# Shaping a minibinder for a Planctomycetaceae STAS domain protein

A serine sits where a loop runs into a helix in the target, a STAS domain-containing protein from a Planctomycetaceae bacterium. Hydrophobic and charged side chains surround it, forming the site addressed by a 65-residue minibinder. All structures and effects on binding described here are computational predictions, not measurements.

Target sequence: MTDASTTLQVGRHDSTILVRIGGRVTAEFCPALKAFCSETGQVSCEELHVDLQECRYFDSTFLGTLLCLRGKFGEDNVVIVSPSEECMEGLKRMGAHVLFAIRDGSLPEEIEWTSLAENVTERDTFDFQHNVLEAHIELARVPGPMQKVYEPIARQAQKEFEQKFSWDTETVKIPRPK

Starting binder: RDYGLTEEEYEYYSSKLTDILKEFDEQGIDDPNDLLFPLVFFFDFVSDDLFEFIKEFIEEWLENR

Predicted starting complex, target first:
Amino acid sequence: MTDASTTLQVGRHDSTILVRIGGRVTAEFCPALKAFCSETGQVSCEELHVDLQECRYFDSTFLGTLLCLRGKFGEDNVVIVSPSEECMEGLKRMGAHVLFAIRDGSLPEEIEWTSLAENVTERDTFDFQHNVLEAHIELARVPGPMQKVYEPIARQAQKEFEQKFSWDTETVKIPRPK
Amino acid sequence: RDYGLTEEEYEYYSSKLTDILKEFDEQGIDDPNDLLFPLVFFFDFVSDDLFEFIKEFIEEWLENR
């Protein structure tokens, strides 16, 4: 049940990408967030700090997206700042709270924030579905009691992605690397 | 019972839920509290209608397996 609209603001301070999220953040916002982190202006950044103080809910795709970004920036370079109680509970339930640096406090002041909340990616696009698949592959790799829950989910996501995007006519039916 | 879903959406979600629940059953995962939260997370949207659909689907699955 949603009870708040999403805010998703991005910015930069020195070599750190800053993200501030309010309300609920779900799969449709994740491709835009990843694209921002890969833009030329951010390509030299070394760290990603994600403020979840006003975030009340995230889905599995968002969490898996953070795990993908952890792989990109390095294990110690994705920092979760002041997660709300709801978000901390979600991290702990997945065993993911030990995979990120988590700190109190706030992001730097005087940031020129840009909103990505309008940059929703539609569900049936390649970018949406590819990110869902990558995110769930990462979730299935998290050691702990939820791993056996997310392995079947990741297999279903892979099956769905392959069915939707490997059925194109004229797409070279390339034997996938074994 | 329509949950705001089109017929295509209903069949899609029912089929996916059935496949995932069978695999959970094979692995011995059958506590409703362990099933509901991850499945809501996986479907990447939470609405009153879809949450209730998933919850009721799981309950009926557990009753009828």

The binder's first helix lies along the target's K148 to E160 stretch, while its second presents F37, P38, F41 and F42 to the area around target S60. Each step mutates the reference, meaning the best design so far.

## Step 1: N33->D + V46->I

N33->D + V46->I likely makes the binder tighter than the starting design. Binder V46, in the loop after the second helix, only grazes target R24, whereas the larger isoleucine rests against target R123. Position 33 gives up a marginal contact with target R93. The extra nonpolar contact may explain the gain, though neither mutation is tested alone. Both are carried forward.

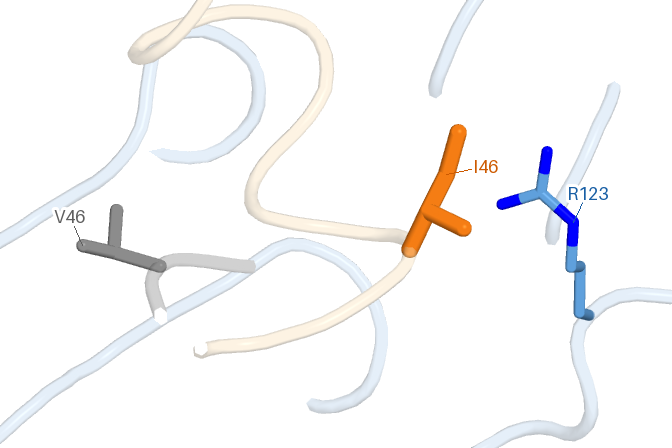
V46->I beside target R123, with the old binder laid onto the new pose, the old side chain gray, the new one orange and the target blue. Only one of the repeated predictions is pictured each time, with dashes for its possible hydrogen bonds; some don't hold up in repeat predictions, and the text doesn't count them.

## Step 2: F24->N + F37->Q

In this model, F24->N + F37->Q appears to leave the binder worse at binding the target. In the reference, binder F24 on the first helix covers target V149, P152 and I153, and F37 lies against target R93 and M94. The variant cannot be placed reliably, plausibly because polar amides suit these largely nonpolar surfaces poorly. The reference stands.

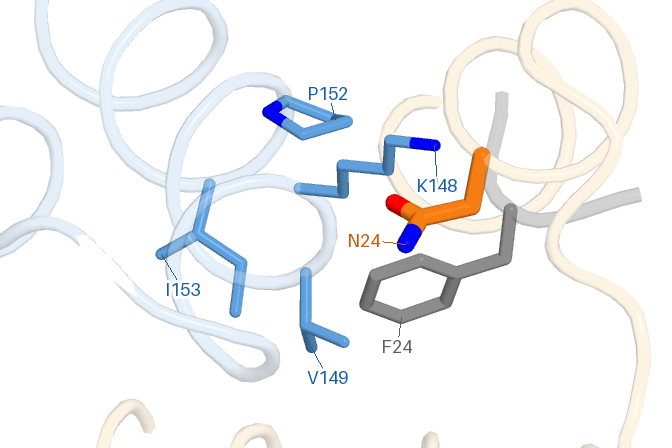
F24->N with target K148, V149, P152 and I153.

## Step 3: F24->L + D48->M

In the F24->L + D48->M variant, predicted recognition of the target is better. Leucine keeps the contacts with target V149 and P152 but not I153, suggesting that a smaller hydrophobic group suffices. On the third helix, M48 abandons the aspartate's salt bridge to target R24. Elsewhere, binder E23, P38 and D44 gain contacts with target R155, M146 and T26, respectively, so the benefit may be indirect. This becomes the reference.

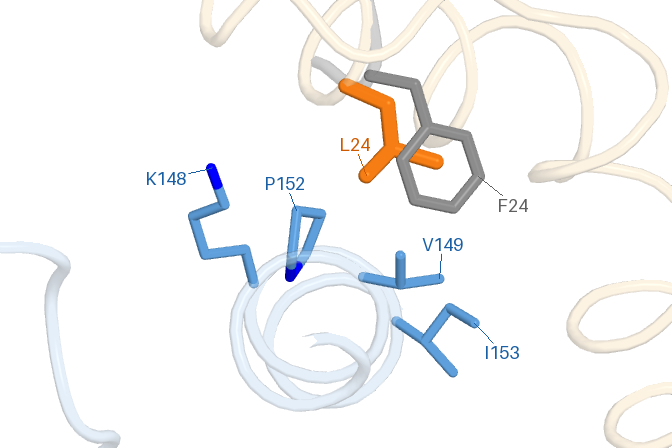
F24->L with target K148, V149, P152 and I153.

## Step 4: Q27->E + L50->E

With Q27->E + L50->E, the binder is expected to bind less readily. Position 27, on the first helix, touches target P177 as either residue, and position 50, on the third, has no lasting target contact. The contacts do not explain the decline, and both mutations are dropped.

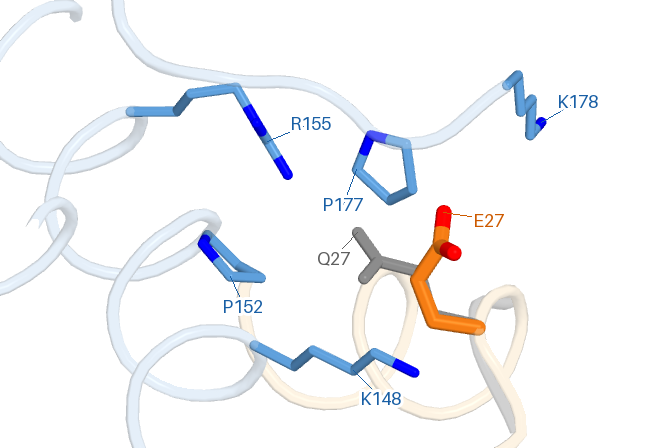
Q27->E with target K148, P152, R155, P177 and K178.

## Step 5: Q27->E + F41->G

Q27->E + F41->G likely loosens binding relative to the reference. Binder F41 nestles among target F58, D59, S60, L63 and M94, and its backbone hydrogen-bonds to S60. Glycine offers only a backbone hydrogen bond to target T61. The binder shifts, its F37 moves toward the vacated surface, and E27 leaves target P177. Losing the ring is a plausible cost, though Q27->E may contribute. Neither is kept.

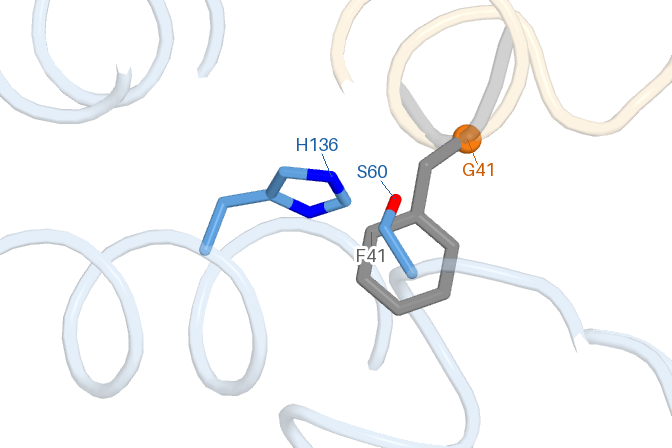
F41->G with target S60 and H136, the old binder laid onto the new pose.

## Step 6: E23->D + D44->E

E23->D + D44->E appears, in the model, to leave the binder much worse at binding. The shorter D23 keeps its salt bridge to target R155 but lies less fully against it. In the loop, binder D44 pairs with target R24 and hydrogen-bonds to Y57, despite sitting near the target's acidic E28 and D59. Glutamate loses both bonds, perhaps keeping an awkward charge without the compensation. The reference is unchanged.

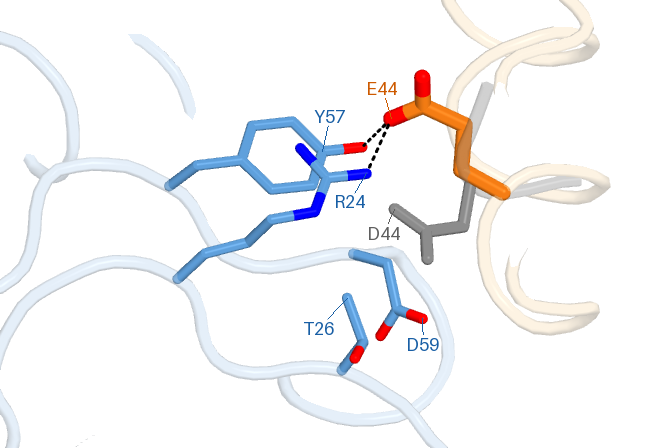
D44->E with target R24, T26, Y57 and D59.

## Step 7: D44->G + F51->Y

For D44->G + F51->Y, computed recognition of the target is much better. Glycine also forfeits the bonds to target R24 and Y57, but it removes the negative charge near E28 and D59 and may let the loop bend more freely. Binder F42 now reaches target Y150, and F37 touches M94. Position 51, on the third helix, makes no lasting target contact, so glycine is the likelier cause, though it is not isolated. Both join the reference.

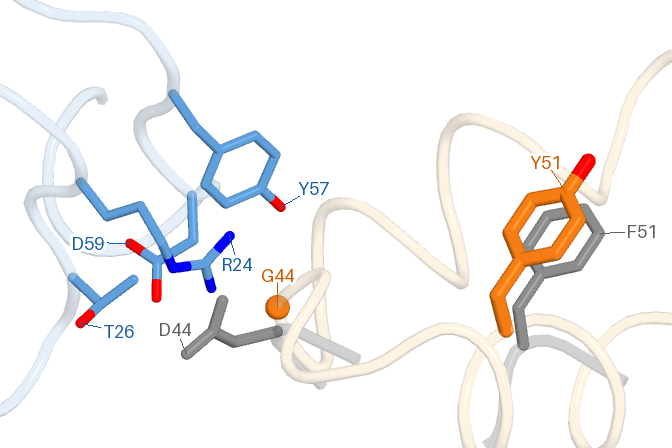
D44->G + F51->Y with target R24, T26, Y57 and D59.

## Step 8: D19->I + D34->L

Carrying D19->I + D34->L, the binder is predicted to bind about as readily as before. I19, on the first helix, settles against target Q156, and L34, on the second, brushes M146. Hydrophobic groups seem to add little at these margins, and the reference stays.

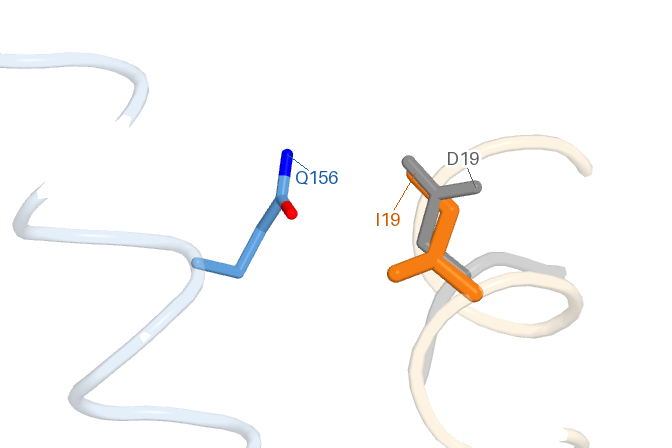
D19->I beside target Q156.

## Step 9: F37->M + F41->G

F37->M + F41->G likely makes the binder neither tighter nor looser. The pose shifts again, and M37 takes over much of F41's role, contacting target F58, D59, S60 and M94 and hydrogen-bonding to S60 through the backbone. Binder Y12 and I20 gain contacts with target E160 and Q156. Flexible methionine may compensate for the missing ring, but the variant is not adopted.

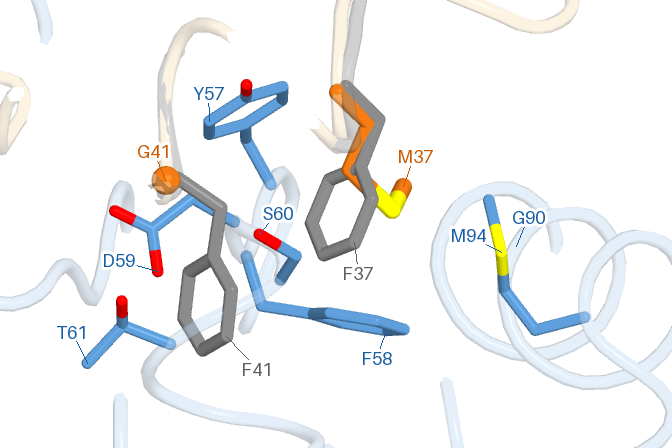
F37->M + F41->G with target Y57 to T61, G90 and M94, the old binder laid onto the new pose.

## Step 10: F37->M + P38->L

In this model, F37->M + P38->L leaves the binder far worse at binding. Binder P38 ordinarily fits against target M146, V149 and Y150, with a backbone hydrogen bond to Y150. The variant has no dependable pose. Since M37 is tolerated in step 9, albeit in another arrangement, suspicion falls on replacing the compact proline. The pair is discarded.

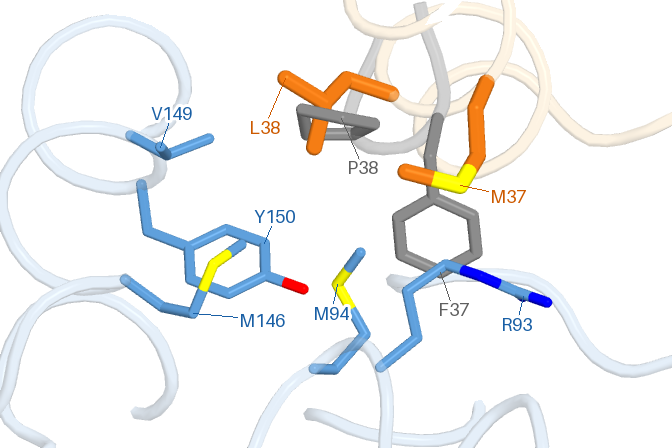
F37->M + P38->L with target R93, M94, M146, V149 and Y150.

## Step 11: L24->Y + F42->Q

In the L24->Y + F42->Q variant, predicted recognition is much poorer. The reference sets binder F42 against target H136, Y150 and I153, and L24 against V149 and P152. No trustworthy complex emerges for the variant. Glutamine may fill the aromatic pocket poorly, and tyrosine brings a hydroxyl to a nonpolar patch. The reference holds.

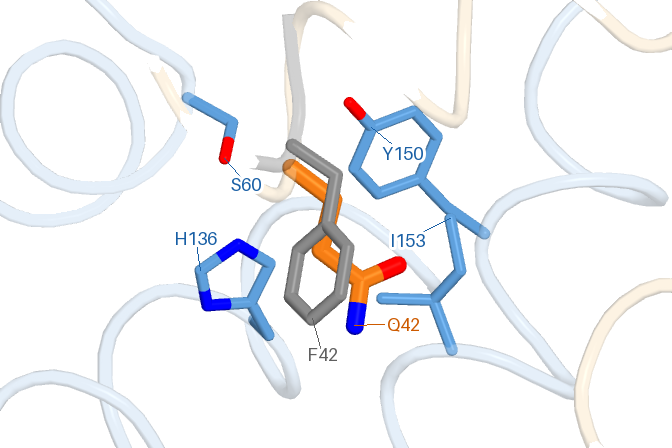
F42->Q with target S60, H136, Y150 and I153, the variant laid onto the earlier design's pose.

## Step 12: D19->N + L39->A

With D19->N + L39->A, the binder is expected to bind far less readily. N19 touches target Q156, as isoleucine does without evident harm. Binder L39 only skims target I153, yet in this variant the nearby F42 loses target Y150. Leucine may therefore brace the second helix. Neither mutation is retained.

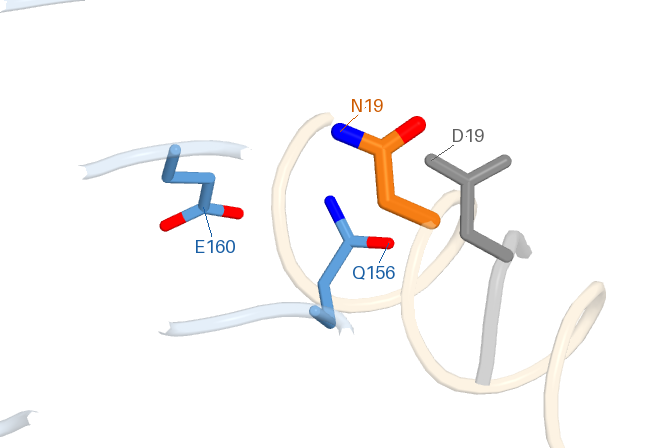
D19->N with target Q156 and E160.

## Step 13: F41->W + G44->Y

F41->W + G44->Y likely makes the binder much looser. Both enlarge side chains near target D59, where binder F41 is already closely surrounded and G44 just skirts Y57. The binder's placement becomes uncertain, so crowding is only an inference. The reference remains.

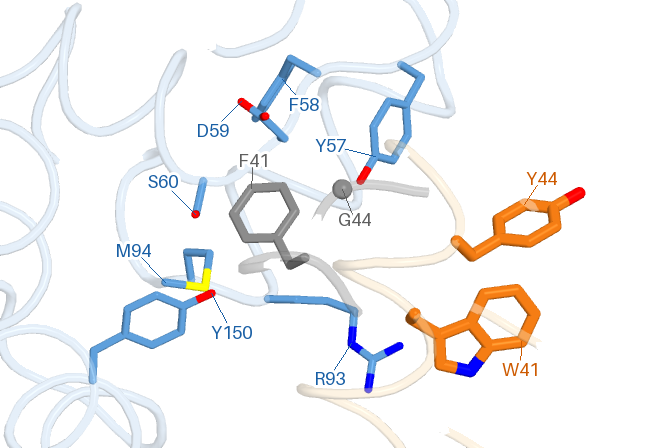
F41->W + G44->Y with target Y57 to S60, R93, M94 and Y150, the variant laid onto the earlier design's pose.

## Step 14: F41->Q + F42->Y

F41->Q + F42->Y appears to leave the modelled binder much worse at binding. Q41 hydrogen-bonds to target Y57 and the backbone of F58 and S60, but no longer reaches L63 or M94. Y42 keeps target H136 and I153 while trading Y150 for A157. The new polar bonds seemingly cannot repay the lost hydrophobic contact, and the pair is set aside.

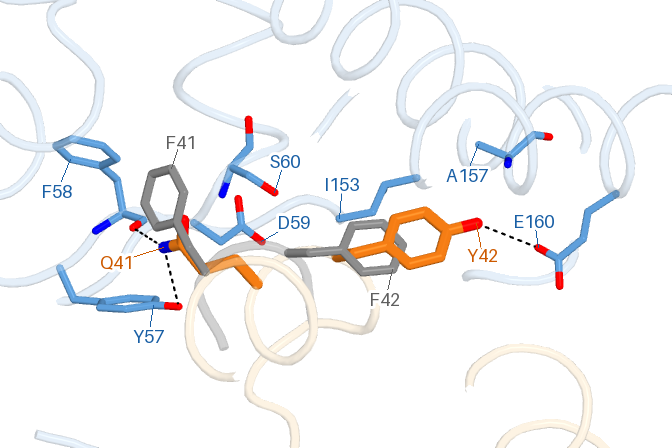
F41->Q + F42->Y with target Y57 to S60, I153, A157 and E160.

## Step 15: E23->L + P38->I

For E23->L + P38->I, computed recognition is far poorer. Leucine cannot form binder E23's salt bridges to target R155 and R176. I38 keeps target M146 and V149 but loses Y150, whose hydrogen bond to binder F42 also disappears. Either loss could be responsible, and the reference is kept.

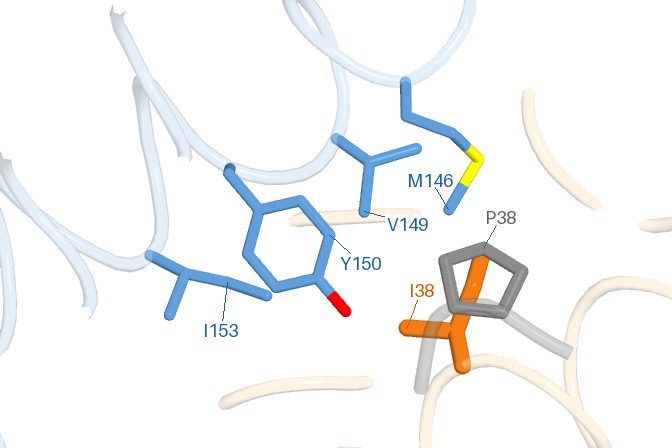
P38->I with target M146, V149, Y150 and I153.

## The resulting design

The best design comes from step 7 and carries F24->L + N33->D + D44->G + V46->I + D48->M + F51->Y. Its interface is confidently modelled, and it is predicted to bind far better than the starting binder.

Final binder: RDYGLTEEEYEYYSSKLTDILKELDEQGIDDPDDLLFPLVFFFGFISMDLYEFIKEFIEEWLENR

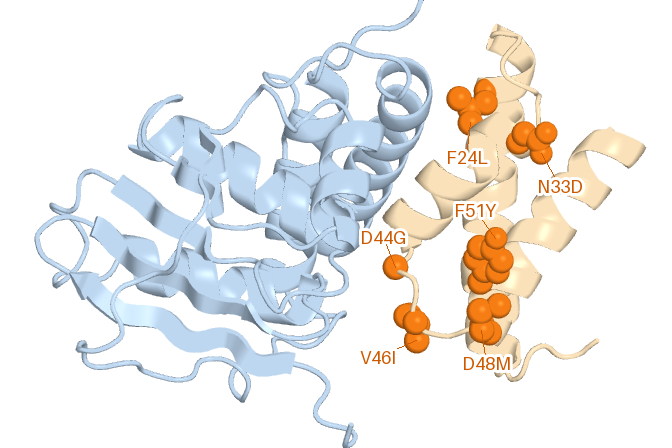
The final complex, with the target pale blue, the binder pale orange and side chains that differ from the start as orange spheres.

## What the target asks of a binder

The predictions favor a hydrophobic core on the binder's second helix: F41 beside target S60, L63 and M94, F42 against H136, Y150 and I153, and compact P38 at Y150. F37 covers target R93 and M94, and L39 may lend support. Methionine at 37 can apparently stand in for F41, without a net gain.

On the first helix, they favor leucine at 24 against target V149 and P152, and glutamate at 23 facing R155 and R176. In the loop, the favored designs have glycine at 44 and isoleucine at 46.

Because mutations come in pairs, single-position preferences remain inferences. With that caveat, the predictions argue against polar replacements in the hydrophobic core, larger residues at 38 or 41, trimming L39, and acidic or bulky side chains at 44 beside target D59.